Biochemist: The target is the outer membrane lipoprotein Blc from Xanthomonadales: MSRRLTRWRMLWLTLVFSCAQAAARLPPIPAVAQLDLPRFMGSWYLVGGIPTPFERHAWNAVQTYTLRDDGSILTTLTFHEKRADGPRRHTEAPATVRPGTGNAVWDVRVFGPFKSQYKVVWLRADYGAMLVARDARDYAWLFSRTPQVSAADRAHARQLLADAGYPLEHWRDIPHTARTGSHR

The starting antibody Fv, with heavy (H:) and light (L:) chains each numbered sequentially, is: VH: EVQLVESGGALVQPGRSLRLSCAASGFTLSDYPMHWVRQAPGKGLEWVSGIIGEDGSPGYADSVKGRFTISRDNAKNSLYLQVNSLRAEDTALYYCVKFFDYFLIFDDGDGNEDYWGQGTLVTVSS VL: DIVMTQFPLSLPVTPGEPASISCRSSQSLQDLGYKIYVDWYLQKPGQSPQLLIYLASKRFSGVPDRFSGSGSGTDFTLKISRVEAEDVGVYYCMQSFSDPTFGQGTRLEIK

Every structure and binding outcome we discuss comes from computation rather than experiment.

What does L:Leu32Ile do to binding?

Structural biologist: Predicted binding is about unchanged. In CDR-L1, leucine rests against the target's Asp70, while isoleucine only grazes Asp70, Ser72 and Pro94. The parent sequence keeps leucine.

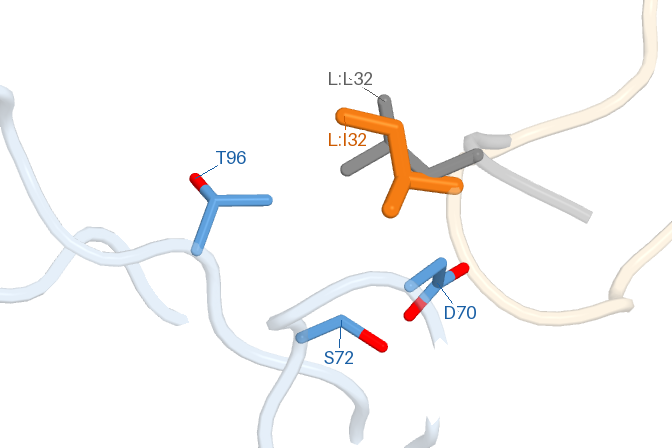
L:Leu32Ile, with the old side chain gray, the new one orange, and target Asp70, Ser72 and Thr96 blue. Each close-up shows one of several predicted models, with close polar atoms joined by dashes; the description keeps to bonds found in a majority of the models.

Biochemist: Your verdict on H:Asp108Asn?

Structural biologist: Predicted to be detrimental. This CDR-H3 aspartate forms a salt bridge with target Arg89. The mutant has no reliably modelled pose, but losing that charge pairing is a plausible cause.

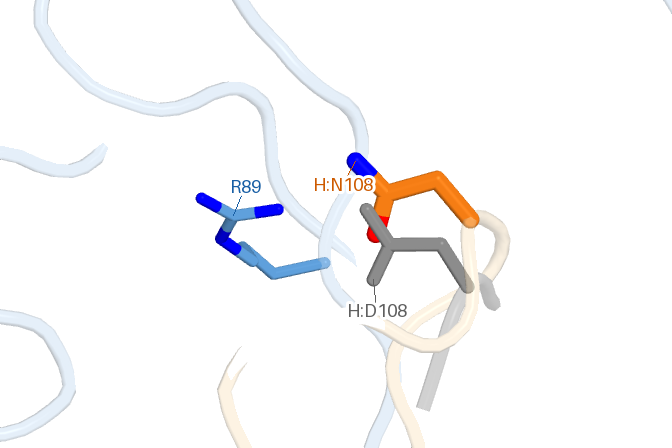
H:Asp108Asn beside target Arg89.

Biochemist: Is L:Asp31Ala with L:Leu32Met likely to strengthen binding?

Structural biologist: No, it is expected to weaken it. In CDR-L1, the aspartate brushes target Pro94 and Arg109, and the leucine meets Asp70. The mutant's placement is uncertain, so neither mutation can be singled out.

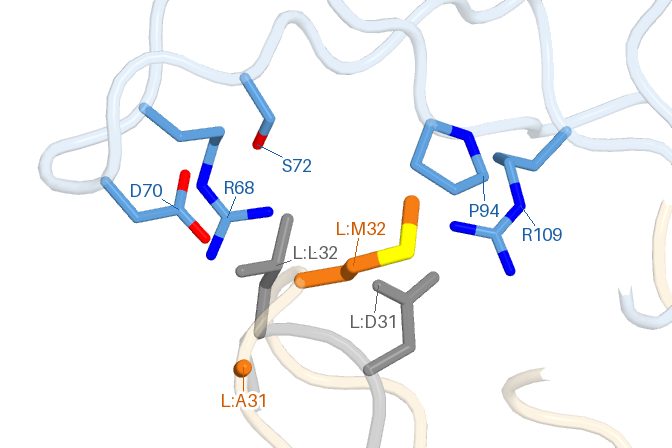
L:Asp31Ala and L:Leu32Met with target Arg68, Asp70, Pro94 and Arg109.

Biochemist: What consequence does H:Ile51Tyr have?

Structural biologist: Predicted binding becomes weaker. This CDR-H2 isoleucine hardly reaches target Phe114. A bulky ring might disturb the antibody's own packing, but there is no dependable pose to confirm that.

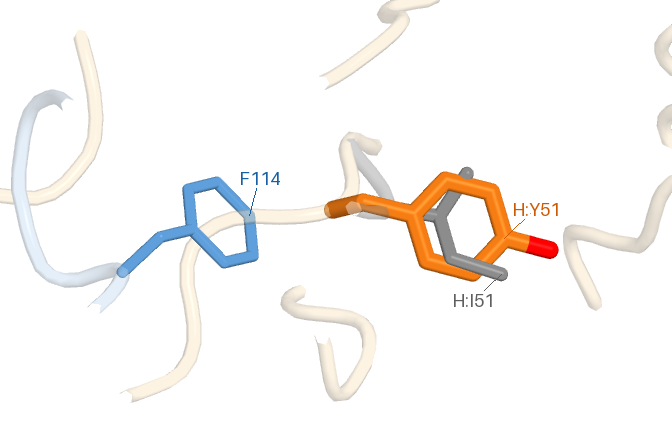
H:Ile51Tyr overlaid on the parent's pose, with target Phe114.

Biochemist: And the verdict on H:Asp101Asn with H:Phe103Asn?

Structural biologist: Strongly beneficial in the prediction, and this becomes the parent sequence. In CDR-H3, H:Asp101 skims target Phe54 and Val110, while its replacement holds no lasting contact. H:Phe103 lies against target Phe54 and Ala93. Asparagine there keeps the Ala93 contact, pairs backbone to backbone with Glu92, and hydrogen-bonds to the backbone of Arg109. A small amide may suit these strands by satisfying exposed backbone groups, although the gain belongs to both mutations together.

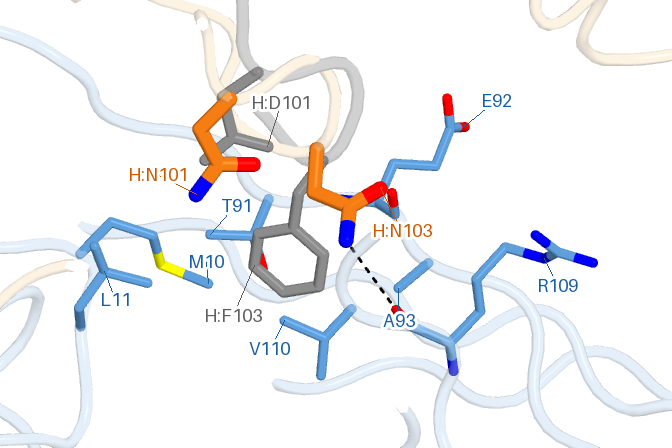
H:Asp101Asn and H:Phe103Asn with target Glu92, Ala93, Arg109 and Val110.

Biochemist: Is H:Pro33Phe likely to improve binding?

Structural biologist: No, modelled binding weakens. The CDR-H1 proline has no persistent contact, whereas phenylalanine reaches target Val110 and Phe111. However, the pose shifts and H:Tyr102 loses its packing against Phe111, so the new ring may cost more than it adds.

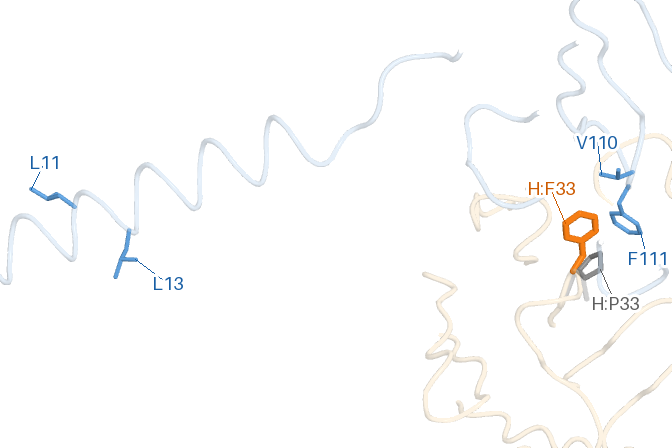
H:Pro33Phe with target Val110 and Phe111.

Biochemist: What happens with H:Gly50Asp plus L:Ser98Asp?

Structural biologist: Predicted binding becomes much weaker. The CDR-H2 glycine lightly touches target Phe114, and the CDR-L3 serine skirts Gly112 and Pro113. The mutant cannot be placed reliably, but carboxylates would probably be costly to bury against this nonpolar patch.

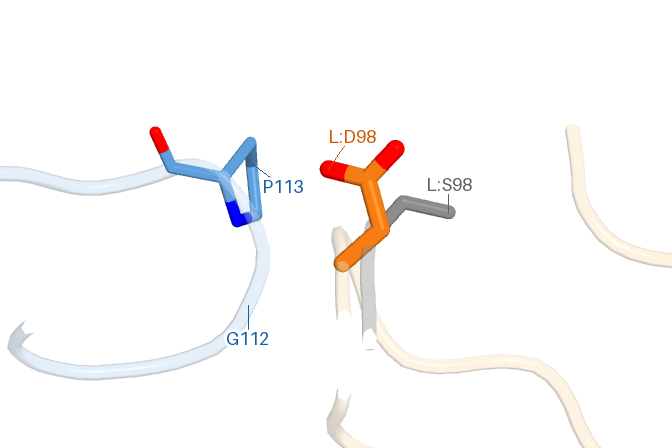
L:Ser98Asp overlaid on the parent's pose, with target Gly112 and Pro113.

Biochemist: How do you judge H:Asp31Glu with H:Gly50His?

Structural biologist: Detrimental, as computed. In CDR-H1, glutamate keeps the contact with target Pro53 and adds a salt bridge to Arg56, while histidine presses against Phe114. The pose moves: H:Pro33 meets target Phe111 and Phe114, and H:Asn101 bonds to the Val110 backbone. Yet H:His35, H:Phe99 and H:Tyr102 all let go of Phe111, which may outweigh the additions.

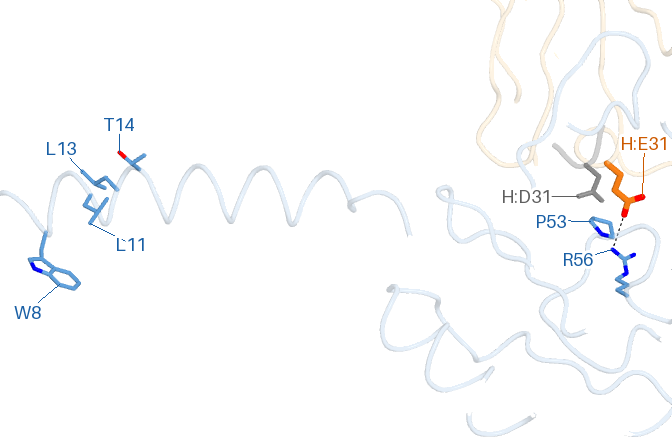
H:Asp31Glu with target Pro53 and Arg56.

Biochemist: Would H:Glu54Asp strengthen binding?

Structural biologist: No, it is predicted to be roughly neutral, and glutamate stays. This CDR-H2 residue packs and forms a salt bridge with target Arg134, and bonds to the Gln117 backbone. The shorter aspartate sustains none of that, while H:Ile52 gains contact with target Val110. Either this compensates, or those polar links contribute little.

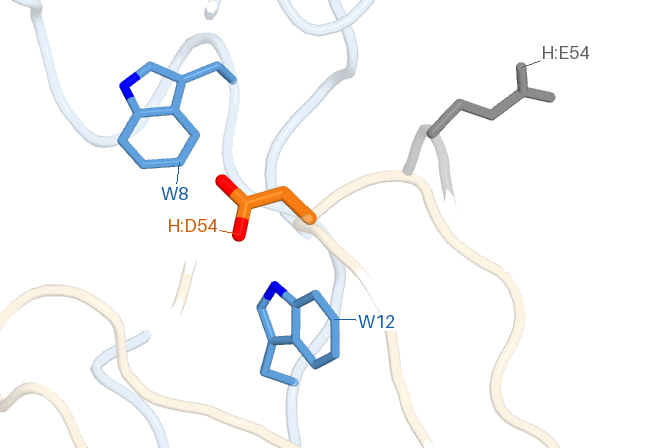
H:Glu54Asp in overlay, with target Trp8 and Trp12.

Biochemist: What is the effect of L:Tyr37Phe with L:Ser96Ala?

Structural biologist: Computed binding becomes weaker. Each mutation removes a hydroxyl, yet the CDR-L1 ring still lies against target Arg109, and the CDR-L3 alanine preserves the Phe111 packing and Gly112 backbone bond. H:Ile52, H:Asn103 and H:Asp107 even gain interactions, so the contacts do not explain the decline.

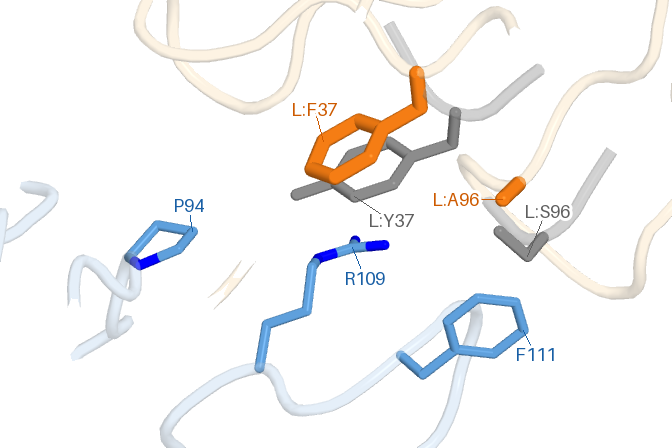
L:Tyr37Phe and L:Ser96Ala with target Pro94, Arg109 and Phe111.

Biochemist: Verdict on H:Asp55Asn?

Structural biologist: Predicted to be beneficial, so it joins the parent sequence. The CDR-H2 aspartate has no stable target contact, and asparagine merely brushes target Ala136. The pose shifts, and H:Asp107 stops packing against target Arg88. The contacts offer no clear explanation, though removing a negative charge near target Asp135 might help.

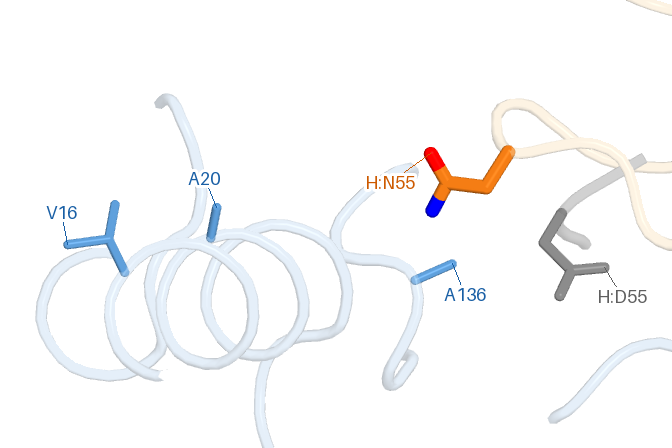
H:Asp55Asn with target Val16, Ala20 and Ala136.

Biochemist: Is H:Asp31Tyr with L:Pro100Ile likely to tighten binding?

Structural biologist: No, the prediction is weaker binding. Tyrosine retains the contact with target Pro53, but reduces the salt bridge that aspartate now makes with Arg56 to a hydrogen bond. In CDR-L3, isoleucine keeps proline's contact with target Phe111 and adds Pro113. H:Asn103 and H:Asp107 gain bonds to the target backbone, while L:Lys35 loses its bond to Glu92. The polar losses may dominate.

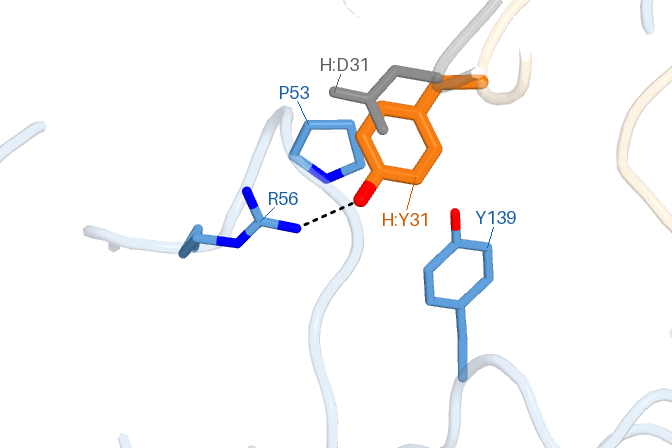
H:Asp31Tyr with target Pro53, Arg56 and Tyr139.

Biochemist: What follows from H:His35Leu with H:Leu104Val?

Structural biologist: Binding is expected to weaken. The CDR-H1 histidine spans target Phe111 and Phe114, but leucine reaches only Phe111. In CDR-H3, the shorter valine keeps target Phe54 and loses Thr91. Packing thins at both sites, and either could be responsible.

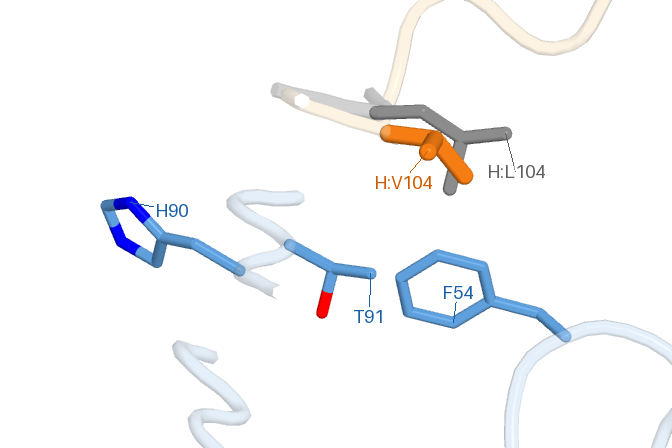
H:Leu104Val with target Phe54, His90 and Thr91.

Biochemist: Your assessment of H:Pro33Val with L:Phe97Leu?

Structural biologist: Beneficial in the modelling, and both enter the parent sequence. Where proline only grazes target Val110, valine nestles against Val110 and Phe114. In CDR-L3, leucine gives up a backbone hydrogen bond to target Arg109 and just skims Arg109, Gly112 and Pro113. Hydrogen bonds appear from H:Asp31 to target Tyr139, H:Asn103 to Val110, and H:Asp107 to Arg88. Valine may fill the space without the displacement seen with H:Pro33Phe, though its contribution is not isolated.

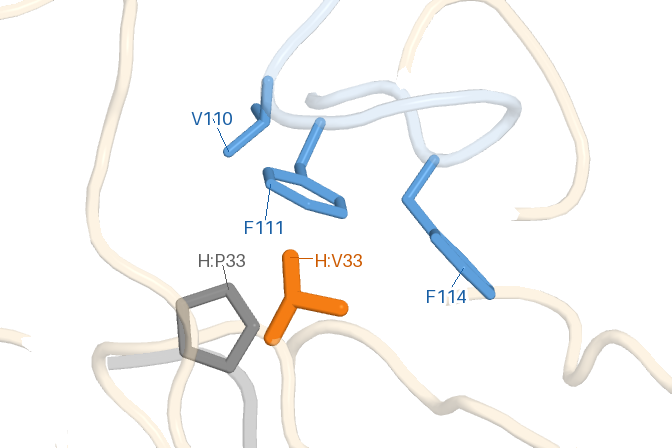
H:Pro33Val with target Val110, Phe111 and Phe114.

Biochemist: Is H:Gly50Ser with L:Leu97Lys likely to strengthen binding?

Structural biologist: No, predicted binding is far weaker. Serine sits more firmly against target Phe114, lysine restores the backbone bond to Arg109, and L:Tyr34 gains contact with target Arg68 and Leu74. However, H:Val33 loses target Val110, H:His35 loses Phe114, and H:Asp31 loses its bond to Tyr139. Crowding at H:50, or a positive charge near Arg109, could account for it.

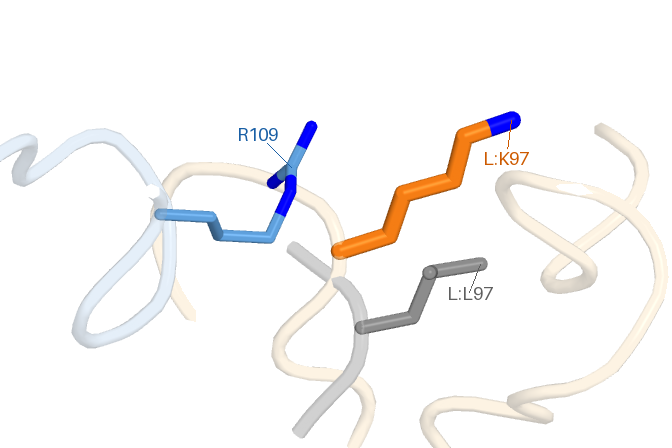
L:Leu97Lys beside target Arg109.

Biochemist: Which design comes out best overall?

Structural biologist: The one carrying H:Pro33Val, H:Asp55Asn, H:Asp101Asn, H:Phe103Asn and L:Phe97Leu. It is predicted to bind far better than the starting antibody, with a confidently modelled interface.

Its sequence is: VH: EVQLVESGGALVQPGRSLRLSCAASGFTLSDYVMHWVRQAPGKGLEWVSGIIGENGSPGYADSVKGRFTISRDNAKNSLYLQVNSLRAEDTALYYCVKFFNYNLIFDDGDGNEDYWGQGTLVTVSS VL: DIVMTQFPLSLPVTPGEPASISCRSSQSLQDLGYKIYVDWYLQKPGQSPQLLIYLASKRFSGVPDRFSGSGSGTDFTLKISRVEAEDVGVYYCMQSLSDPTFGQGTRLEIK

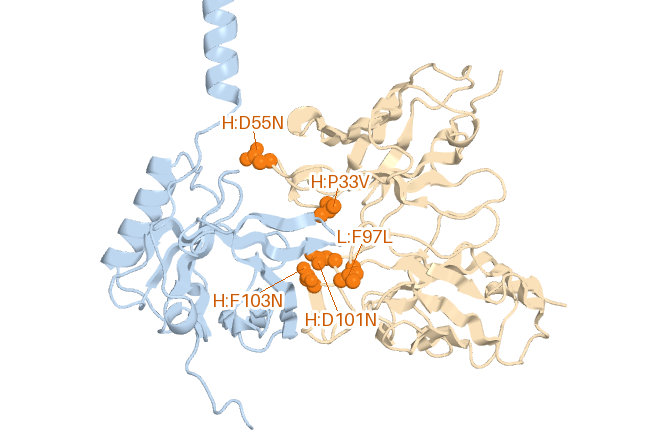
The whole final complex, with the target pale blue, the binder pale orange, and side chains that differ from the start as orange spheres.

Biochemist: So what does this target want from a binder?

Structural biologist: The predictions favor a CDR-H3 that runs along the target's strand, with H:Asn103, H:Ile105 and H:Asp107 pairing backbones with Glu92, His90 and Arg88. A small amide at H:103 also reaches the neighboring strand, and acidic residues at H:107 and H:108 match target Arg88 and Arg89. Nonpolar H:Leu104 and H:Phe106 cover target Phe54.

They also favor snug packing around target Val110, Phe111 and Phe114, supplied by branched H:Val33 and H:Ile52, the rings of H:His35, H:Trp47, H:Phe99 and H:Tyr102, and small L:Ser96. Polar partners complete the site: L:Asp31 and L:Tyr37 for target Arg109, and H:Asp31 for Tyr139. At H:55 and H:101, where aspartate has no salt bridge, the favored design uses neutral asparagine, though only H:55 changes on its own.

The predictions argue against large rings at H:33 or H:51 and against neutralizing H:Asp108. Glycine looks safest at H:50, although every replacement there comes with another mutation. Above all, they discourage adding a contact at the expense of the existing packing around target Phe111 and Phe114.